Our target was a protein from Actinomycetota containing an ABM domain, and our binder was an antibody Fv.

Target sequence: MKTIVVRYQVKPNRADENQQLIEAVFAQLDEREPEGFTYKVFRLEDGVSFIHVVIEHDVDHADSLQAVPAFQAFVADIADRCDVPPVAMGATVVGGYR

Starting antibody: VH: EVKLVESGEGLVKPGGSLKLSCAASGFDIEGHEMSWVRQTPEKRLDWVAYIRINPNSAYYADTVKGRFTISRDNARNTLYLQMSSLKSEDTAMYYCTRIELRFFRFDFDVWGTGTTVTVSS VL: DIVMTQSQKFMSTSVGDRVSVTCKASQNIGNNLAWYQQKSGQSPKVVIYSASNRFSGVPDRFTGSGSGTDFTLTISNVQSEDLAEYFCHQNYNEPYTFGGGTKLEIK

Modelled complex:
């Protein structure tokens, strides 16, 4: 089981676009129903910061997020949308409630 | 067990052409982004080209754009680099690489053994 | 293009020592950096990804650190098999560029 937490900050005039790209990712995930991971994205209350949390339950059998076309579209120009680049950090799950 | 092996090495004159091949085993290239990286005699590593999972989506370094073509044959599990209008500065060891892109991670996680291209008059 | 600078081209050390290889990015890249090791006559292989994560099979004596523009690969308790050239590589923005390399020599 592997957990990754990613934080970045987008340009204010690109924040709604960033959210729409992410919403398209989740629409395709809902349709395709890939298995082996939990994925959540948060837009923080400053309106420009985003946090992605990925928990891979079975790293050998997890489906690939990169194979989802909407995810490829989201990633394609992420550097151009960011004021603060993504920082991806490995994490350990220390607990969960609900 | 995952392995990449390049072939097609050669000595060519400026203006010449050469095609490199990269045979993959232990995984299917169809599901992966793939790349060519070269190492000059001065040991500098230069990215050359990569190809997304969609074979028509290829990207090139400015120094090779218009002269090199990256392609893949998923049925043969083979990556190609067609080189034309070769220049002396294209002399290098050419590596085939697999790109790991899972969850905001990017690295060249598999490298081939390399194949030498020499361009001299 | 993002320029990756490794200011030391050569470094000498002794078995058992601690050595640090530095890499500087021309702009903020977050932690989107990998370190590659290349032993003489071999192809490069990744040892660190996302600035600080060891690739599978890499000894604990290899540690990566840094974020933003300044990055360091530290090898503690250097072993003779660590004789290699080390390259940093940014994967934040295309074209994905390499540093010039730092050759580690064991004296």
């Amino acid at each position: 089981m592997k957990t990754i937490v990613v934080r970045y900050q987008v340009k204010p005039n690109r924040a709604d676009e960033n959210q729409q790209l992410i919403e398209a990712v989740f629409a395709q995930l809902d349709e395709r129903e890939p298995e082996g991971f939990t994925y959540k994205v948060f837009r923080l209350e400053d309106g420009v910061s985003f946090i992605h949390v990925v928990i891979e339950h079975d790293v050998d059998h997890a489906d690939s997020l990169q194979a989802v076309p909407a995810f490829q579209a989201f990633v394609a120009d992420i550097a151009d949308r960011c004021d603060v680049p993504p920082v991806a950090m490995g994490a350990t799950v220390v607990g969960g409630y609900r | 067990e995952v392995k990449l092996v390049e072939s097609g090495e050669g000595l060519v004159k400026p203006g010449g052409s050469l095609k490199l091949s990269c045979a993959a085993s232990g995984f299917d290239i169809e599901g992966h982004e793939m790349s060519w990286v070269r190492q000059t005699p001065e040991k500098r590593l230069d990215w050359v080209a990569y190809i997304r999972i969609n074979p028509n989506s290829a990207y090139y370094a400015d120094t090779v754009k218009g002269r090199f073509t990256i392609s893949r044959d998923n049925a043969r599990n083979t990556l190609y680099l067609q080189m034309s209008s070769l220049k002396s500065e294209d002399t290098a060891m050419y590596y085939c690489t697999r790109i790991e892109l899972r969850f905001f991670r990017f690295d060249f996680d598999v490298w081939g053994t390399g194949t030498t291209v020499t361009v001299s008059s | 293009d993002i320029v990756m600078t490794q200011s030391q081209k050569f470094m000498s050390t002794s078995v058992g020592d601690r050595v640090s290889v530095t890499c500087k990015a021309s702009q903020n890249i977050g932690n989107n950096l990998a370190w590659y090791q290349q032993k003489s006559g071999q192809s490069p292989k990744v040892v660190i990804y996302s600035a600080s994560n060891r690739f599978s099979g890499v000894p604990d004596r290899f540690t990566g650190s840094g974020s933003g523009t300044d990055f360091t690969l530290t090898i503690s308790n250097v072993q003779s098999e660590d004789l290699a050239e080390y390259f940093c590589h940014q994967n934040y923005n295309e074209p994905y560029t390499f540093g010039g390399g730092t050759k580690l020599e064991i004296k």

The site combined a helical stretch from Ala62 to Asp80, strands bearing Ile4, Val6, His52, Val54 and Glu56, and a segment around Pro85 and Pro86. Antibody residues carry H: or L: for the heavy or light chain, each numbered sequentially; target residues have no prefix.

All the complexes were computer models, so every structure and binding outcome was a prediction rather than a measurement. Each trial was compared with the parent, the best design up to that point.

## Trial 1

We began in CDR-H3 with H:Glu100Lys and H:Phe103Tyr. The glutamate had no stable target contact, while the phenylalanine rested against Ile4, Val54, Glu56 and Leu65. The pair was predicted to be harmful. No reliable pose emerged to explain why.

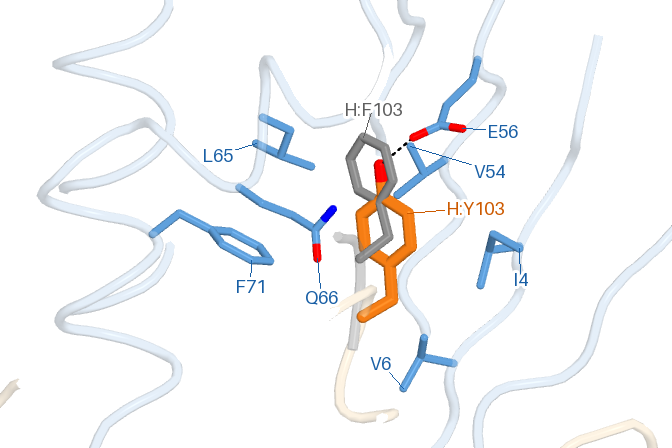
H:Phe103Tyr near Ile4, Val54 and Glu56, with the old side chain gray, the new one orange and target residues blue. In every panel, a dashed line is a polar contact in that particular model; the text counts only contacts that most of the models share.

## Trial 2

Next, H:Phe103Tyr came with L:Gly30Glu, at a CDR-L1 glycine that grazed Pro85, Pro86 and Val87. This was predicted to be very harmful. The pose was uncertain, but there may have been little room for a side chain at L:30.

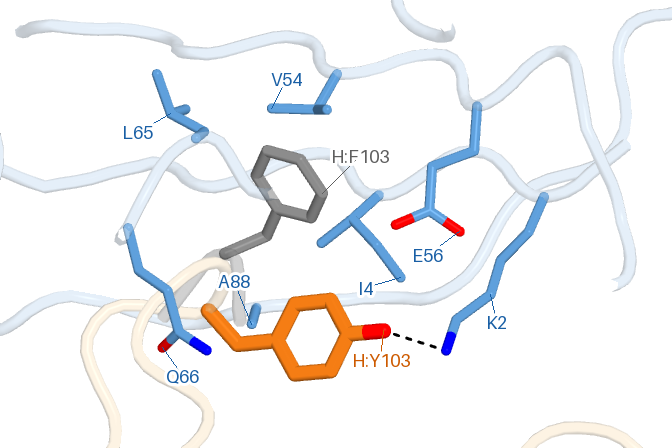
H:Phe103Tyr with Ile4, Val54, Glu56 and Leu65.

## Trial 3

H:Arg102Gly removed a salt bridge to Glu56, and L:Ile29Leu altered a residue brushing Pro85 and Pro86. The prediction called them harmful. With no dependable pose, the lost charge pair and a loosened CDR-H3 were only possible explanations.

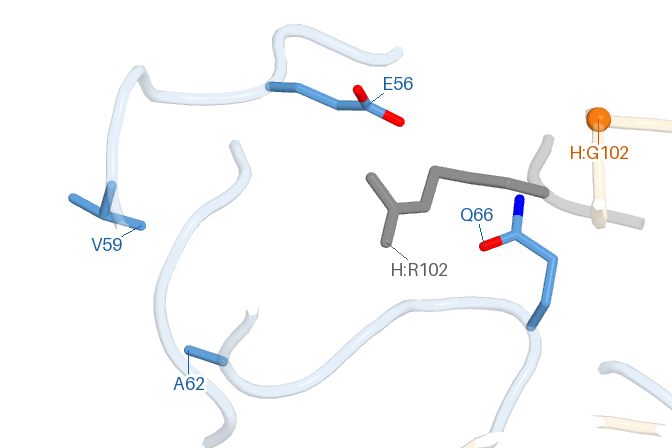
H:Arg102Gly with Glu56, Ala62 and Gln66.

## Trial 4

H:Phe103Tyr returned, at the ring beside Ile4 and Val54, now with L:Asn93Arg in CDR-L3, where asparagine lay against Ala79. The combination was predicted to be helpful and became the parent.

The tyrosine kept the hydrophobic packing and hydrogen-bonded to Glu56. The arginine bonded to the Ala79 backbone and formed a salt bridge with Asp80. Both suited acidic neighbors, though neither could take sole credit. Notice how much the tyrosine's fate depended on its companion.

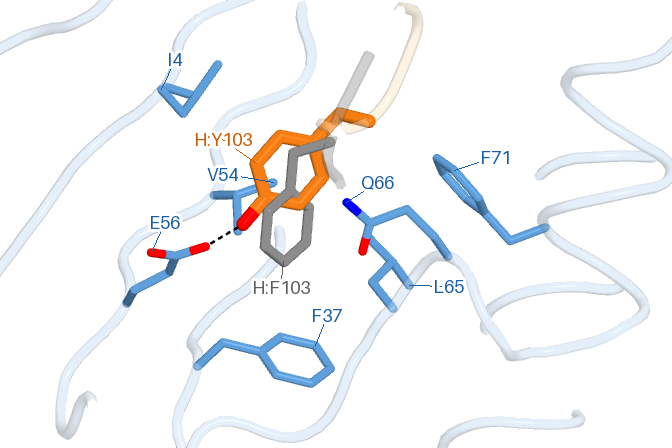
H:Phe103Tyr among Ile4, Val54, Glu56 and Gln66.

## Trial 5

H:Asn54Leu changed a CDR-H2 residue skimming Pro69 and Gln72, while L:Asn32Tyr replaced a hydrogen-bond partner of the Pro86 backbone. Together they were predicted to be severely harmful. The model found no convincing pose; perhaps the ring crowded the proline loop.

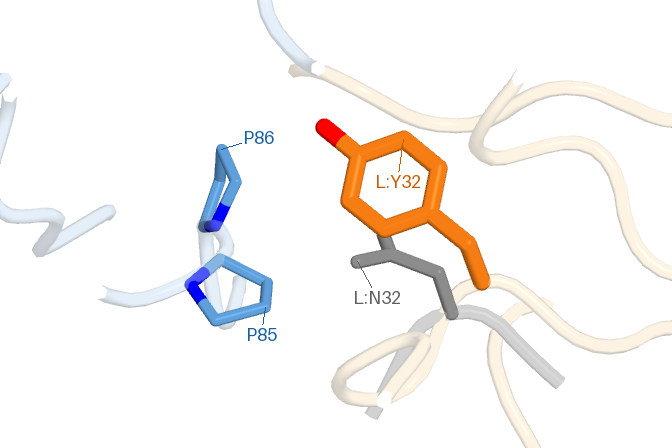
L:Asn32Tyr beside Pro85 and Pro86.

## Trial 6

Now came two charge reversals, H:Glu100Lys and L:Glu94Lys, at glutamates without lasting target contacts. They were predicted to be helpful, and both were carried forward. H:Lys100 formed a salt bridge with Asp63, and L:Lys94 lightly touched Ala76 and Asp77. Trading negative charge for positive plausibly suited this acidic surface.

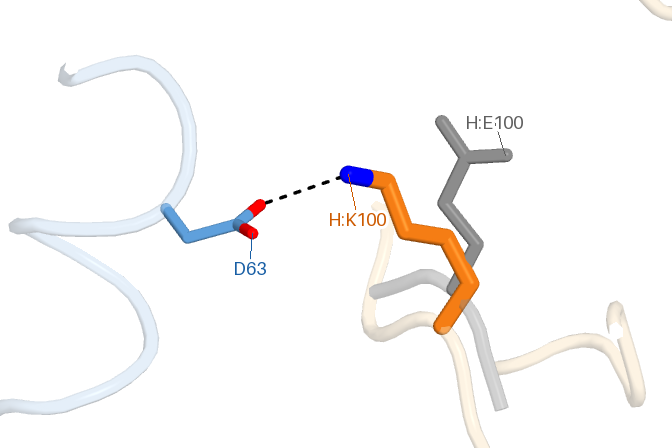
H:Glu100Lys with Asp63.

## Trial 7

H:Asn54Ser, at a position now clear of the target, accompanied L:Asn32Lys, at the asparagine bonded to Pro86. The predicted effect was harmful. The serine made no steady contact, and the lysine only grazed Pro86. Elsewhere, H:Arg52 gained a bond to the Gln72 backbone, but the Asp63 salt bridge disappeared. A long side chain may have fitted poorly at L:32.

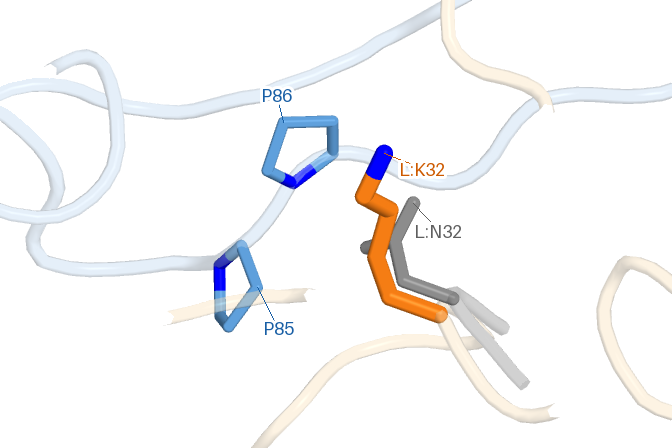
L:Asn32Lys next to Pro85 and Pro86.

## Trial 8

What about H:Asn54Asp with H:Tyr103Trp? The asparagine was out of contact; the tyrosine touched Ile4 and Val54 and bonded to Glu56. These were predicted to be harmless, without a gain, so the parent stayed. The aspartate remained unengaged. Tryptophan preserved the tyrosine's interactions and added Leu65, suggesting room for a larger ring.

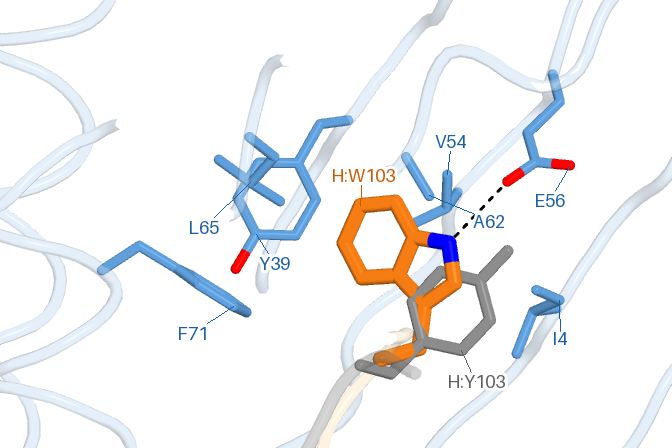
H:Tyr103Trp with Ile4, Val54, Glu56 and Leu65.

## Trial 9

H:Phe104Asn replaced a ring nestled among Val6, Tyr8, His52, Phe74, Val75, Ile78 and Pro86. Alongside came L:Lys94Tyr, at the lysine near Ala76 and Asp77. This pair was predicted to be strongly harmful. No trustworthy pose remained. A small polar residue probably could not fill that largely hydrophobic pocket, although a positive charge was lost too.

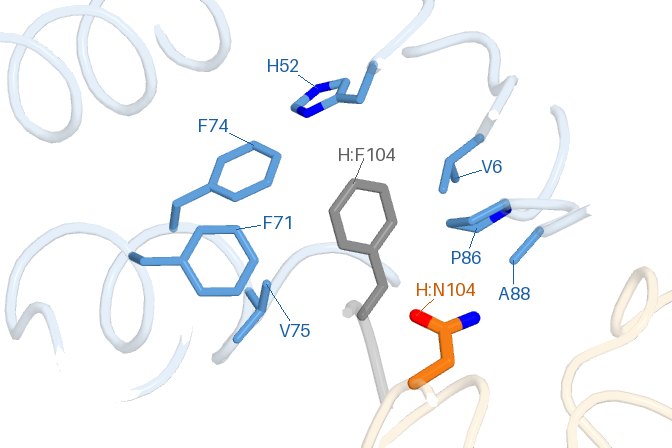
H:Phe104Asn overlaid on the parent's pose, with Val6, His52 and Phe74.

## Trial 10

H:Leu101Ile changed a residue lying against Gln66 and Phe71, and H:Tyr103Phe removed the hydroxyl bonded to Glu56. The prediction was that they were harmless, and the parent was retained. Isoleucine kept Gln66, while phenylalanine spread its contacts to Val6, Tyr39, His52, Leu65 and Phe71. That packing may have offset the loss of both the hydrogen bond and the Asp63 salt bridge.

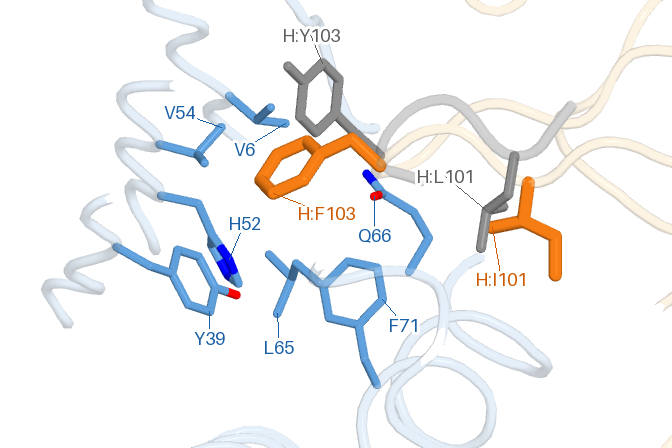
H:Tyr103Phe and H:Leu101Ile with Val54, Leu65, Gln66 and Phe71.

## Trial 11

H:Asn54Ser, still away from the target, was paired with L:Asn32Gln, lengthening the amide bonded to Pro86. They were predicted to be harmful. Serine again contacted nothing steadily, and glutamine merely brushed Pro86. Extra length may have been the trouble, but the serine's share could not be separated.

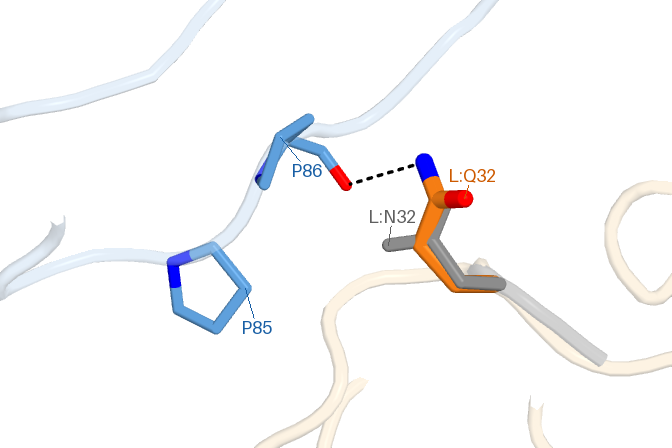
L:Asn32Gln alongside Pro85 and Pro86.

## Trial 12

L:Asn32Ala shortened that same partner of Pro86. With it came H:Ala58Gly and L:Phe55Tyr, both at positions off the interface. The trio was predicted to be helpful and gave us a new parent.

None of the new residues held a target contact. Instead, H:Arg105 bonded to the Pro86 backbone, and H:Tyr103 gained Phe71 packing and a backbone hydrogen bond to Gln66. Perhaps alanine made room for the arginine. So the asparagine's bond was dispensable here, and size better fitted the results at L:32.

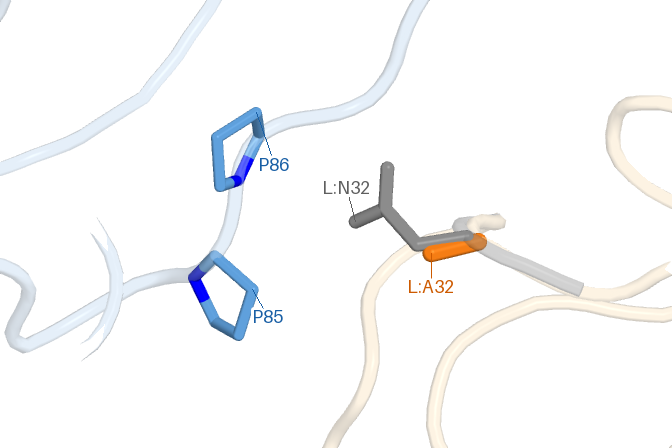
L:Asn32Ala with Pro85 and Pro86.

## Trial 13

H:Tyr103Thr replaced the ring touching Ile4, Val54, Glu56, Leu65, Gln66 and Phe71. L:Asn28Asp altered a contact with Pro85, and L:Asn31Trp replaced a residue that touched Val87 and bonded to the Ala88 backbone. The set was predicted to be very harmful. The pose was unreliable; an underfilled pocket or a crowded CDR-L1 could have been responsible.

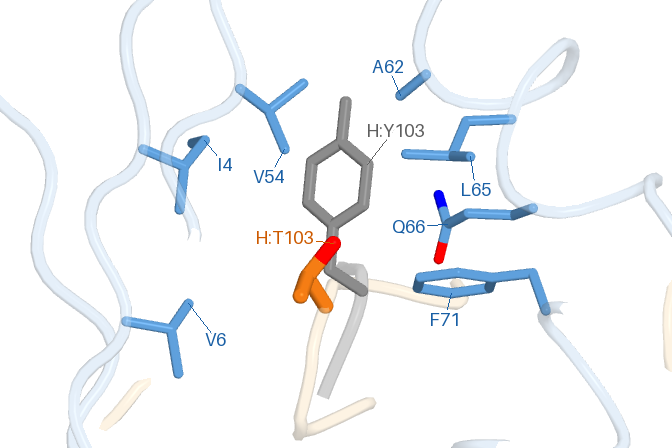
H:Tyr103Thr overlaid on the parent's pose, with Ile4, Val54 and Leu65.

## Trial 14

H:Tyr103Met changed that ring again, joined by H:Arg102Leu, at an arginine now near the like-charged Lys2, and L:Tyr92Leu, at a ring against Ala79, Pro85 and Pro86. Their predicted effect was severely harmful, and no credible pose formed. Losing two flat aromatic surfaces may have outweighed any relief of repulsion.

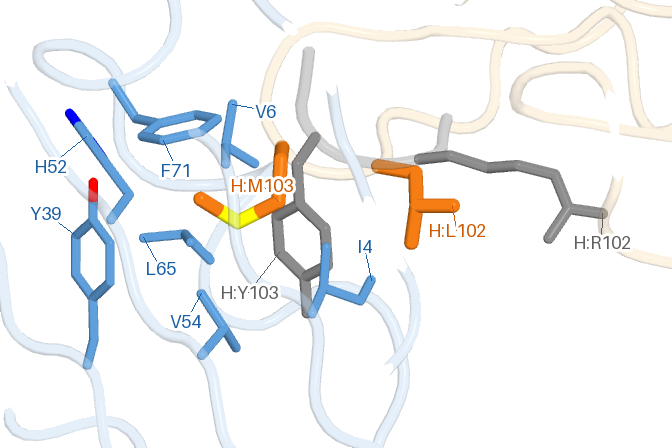
H:Tyr103Met and H:Arg102Leu with Ile4, Val54 and Leu65.

## Trial 15

L:Ile29Val and L:Gly30Leu changed neighbors that only skimmed Pro85 and Pro86, the glycine also reaching Val87. They too were predicted to be very harmful. The pose was unresolved, but as with glutamate at L:30, lost space or backbone flexibility was a plausible cause.

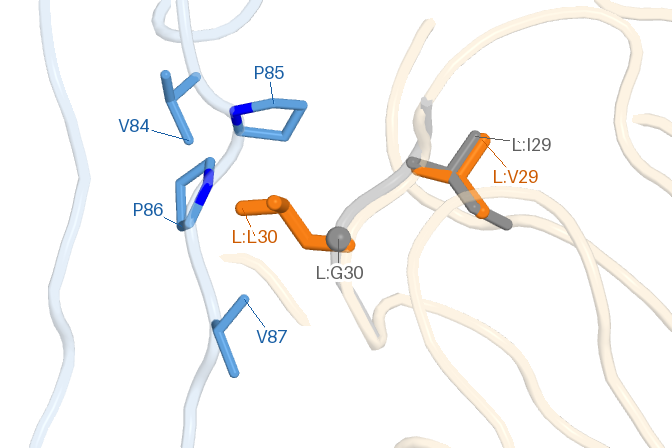
L:Gly30Leu and L:Ile29Val overlaid on the parent's pose, beside Pro85, Pro86 and Val87.

## Trial 16

Here the mutations were H:Arg52Asp, H:Leu101Val and L:Tyr92His. The arginine had bonded to the Gln72 backbone, the leucine's backbone to Gln66, and the tyrosine had covered Ala79 and both prolines. The combination was predicted to be harmful. Aspartate lost contact, valine touched Gln66 without the bond, and histidine no longer reached Pro86. Several small losses probably added up.

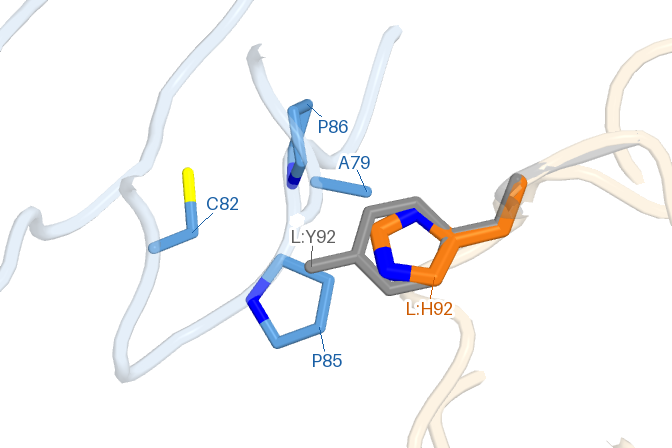
L:Tyr92His with Ala79, Pro85 and Pro86.

## Trial 17

L:Asn28Thr and L:Ile29Val changed an asparagine resting on Pro85 and an isoleucine grazing both prolines. The pair was predicted to be strongly harmful. Neither new residue kept steady contact, and the antibody shifted. It gained contacts with Ala76 and Pro85, but H:Tyr103 lost Phe71 and L:Asn31 lost Val87. CDR-L1 may have helped position the whole interface.

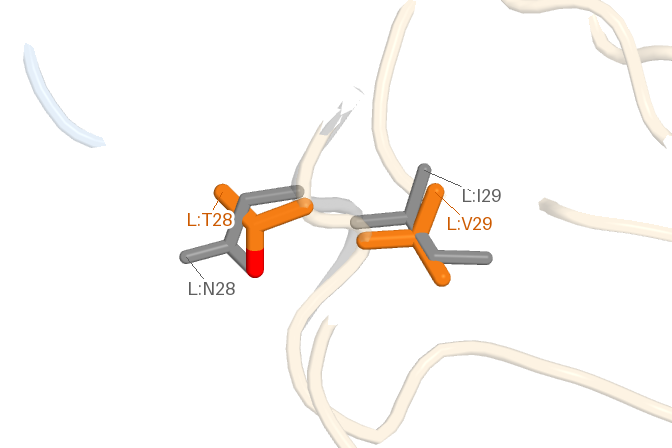
L:Asn28Thr and L:Ile29Val with the parent overlaid on the variant's pose and no target residue close enough to draw.

## What the target wanted

The best design came from trial 12. It carried H:Ala58Gly, H:Glu100Lys, H:Phe103Tyr, L:Asn32Ala, L:Phe55Tyr, L:Asn93Arg and L:Glu94Lys, and was predicted to bind far better than the start, with a confidently modeled interface.

Final antibody: VH: EVKLVESGEGLVKPGGSLKLSCAASGFDIEGHEMSWVRQTPEKRLDWVAYIRINPNSGYYADTVKGRFTISRDNARNTLYLQMSSLKSEDTAMYYCTRIKLRYFRFDFDVWGTGTTVTVSS VL: DIVMTQSQKFMSTSVGDRVSVTCKASQNIGNALAWYQQKSGQSPKVVIYSASNRYSGVPDRFTGSGSGTDFTLTISNVQSEDLAEYFCHQNYRKPYTFGGGTKLEIK

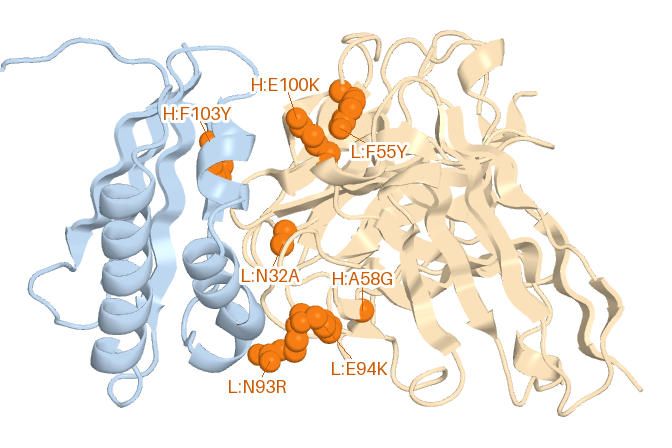
The final complex, target pale blue and antibody pale orange, with side chains differing from the start as orange spheres.

So what should we take away? The predictions favored an aromatic core: tyrosine, phenylalanine or tryptophan at H:103 against Ile4 and Val54, phenylalanine at H:104 in the Val6 and Phe74 pocket, and tyrosine at L:92 over the prolines. Around it, they favored L:Arg93 at Asp80, lysines at H:100 and L:94, leucine or isoleucine at H:101, and H:Arg52, H:Arg105 and L:Asn31 bonding to the target's backbone.

They disfavored designs that gave up those rings or H:Arg102, enlarged L:Gly30 or L:32, or disturbed L:Asn28 and L:Ile29. Because mutations always came in groups, these individual preferences remained inferences. Overall, the models favored filling the hydrophobic pockets, offering positive charge to the acidic rim, and leaving room beside Pro85 and Pro86.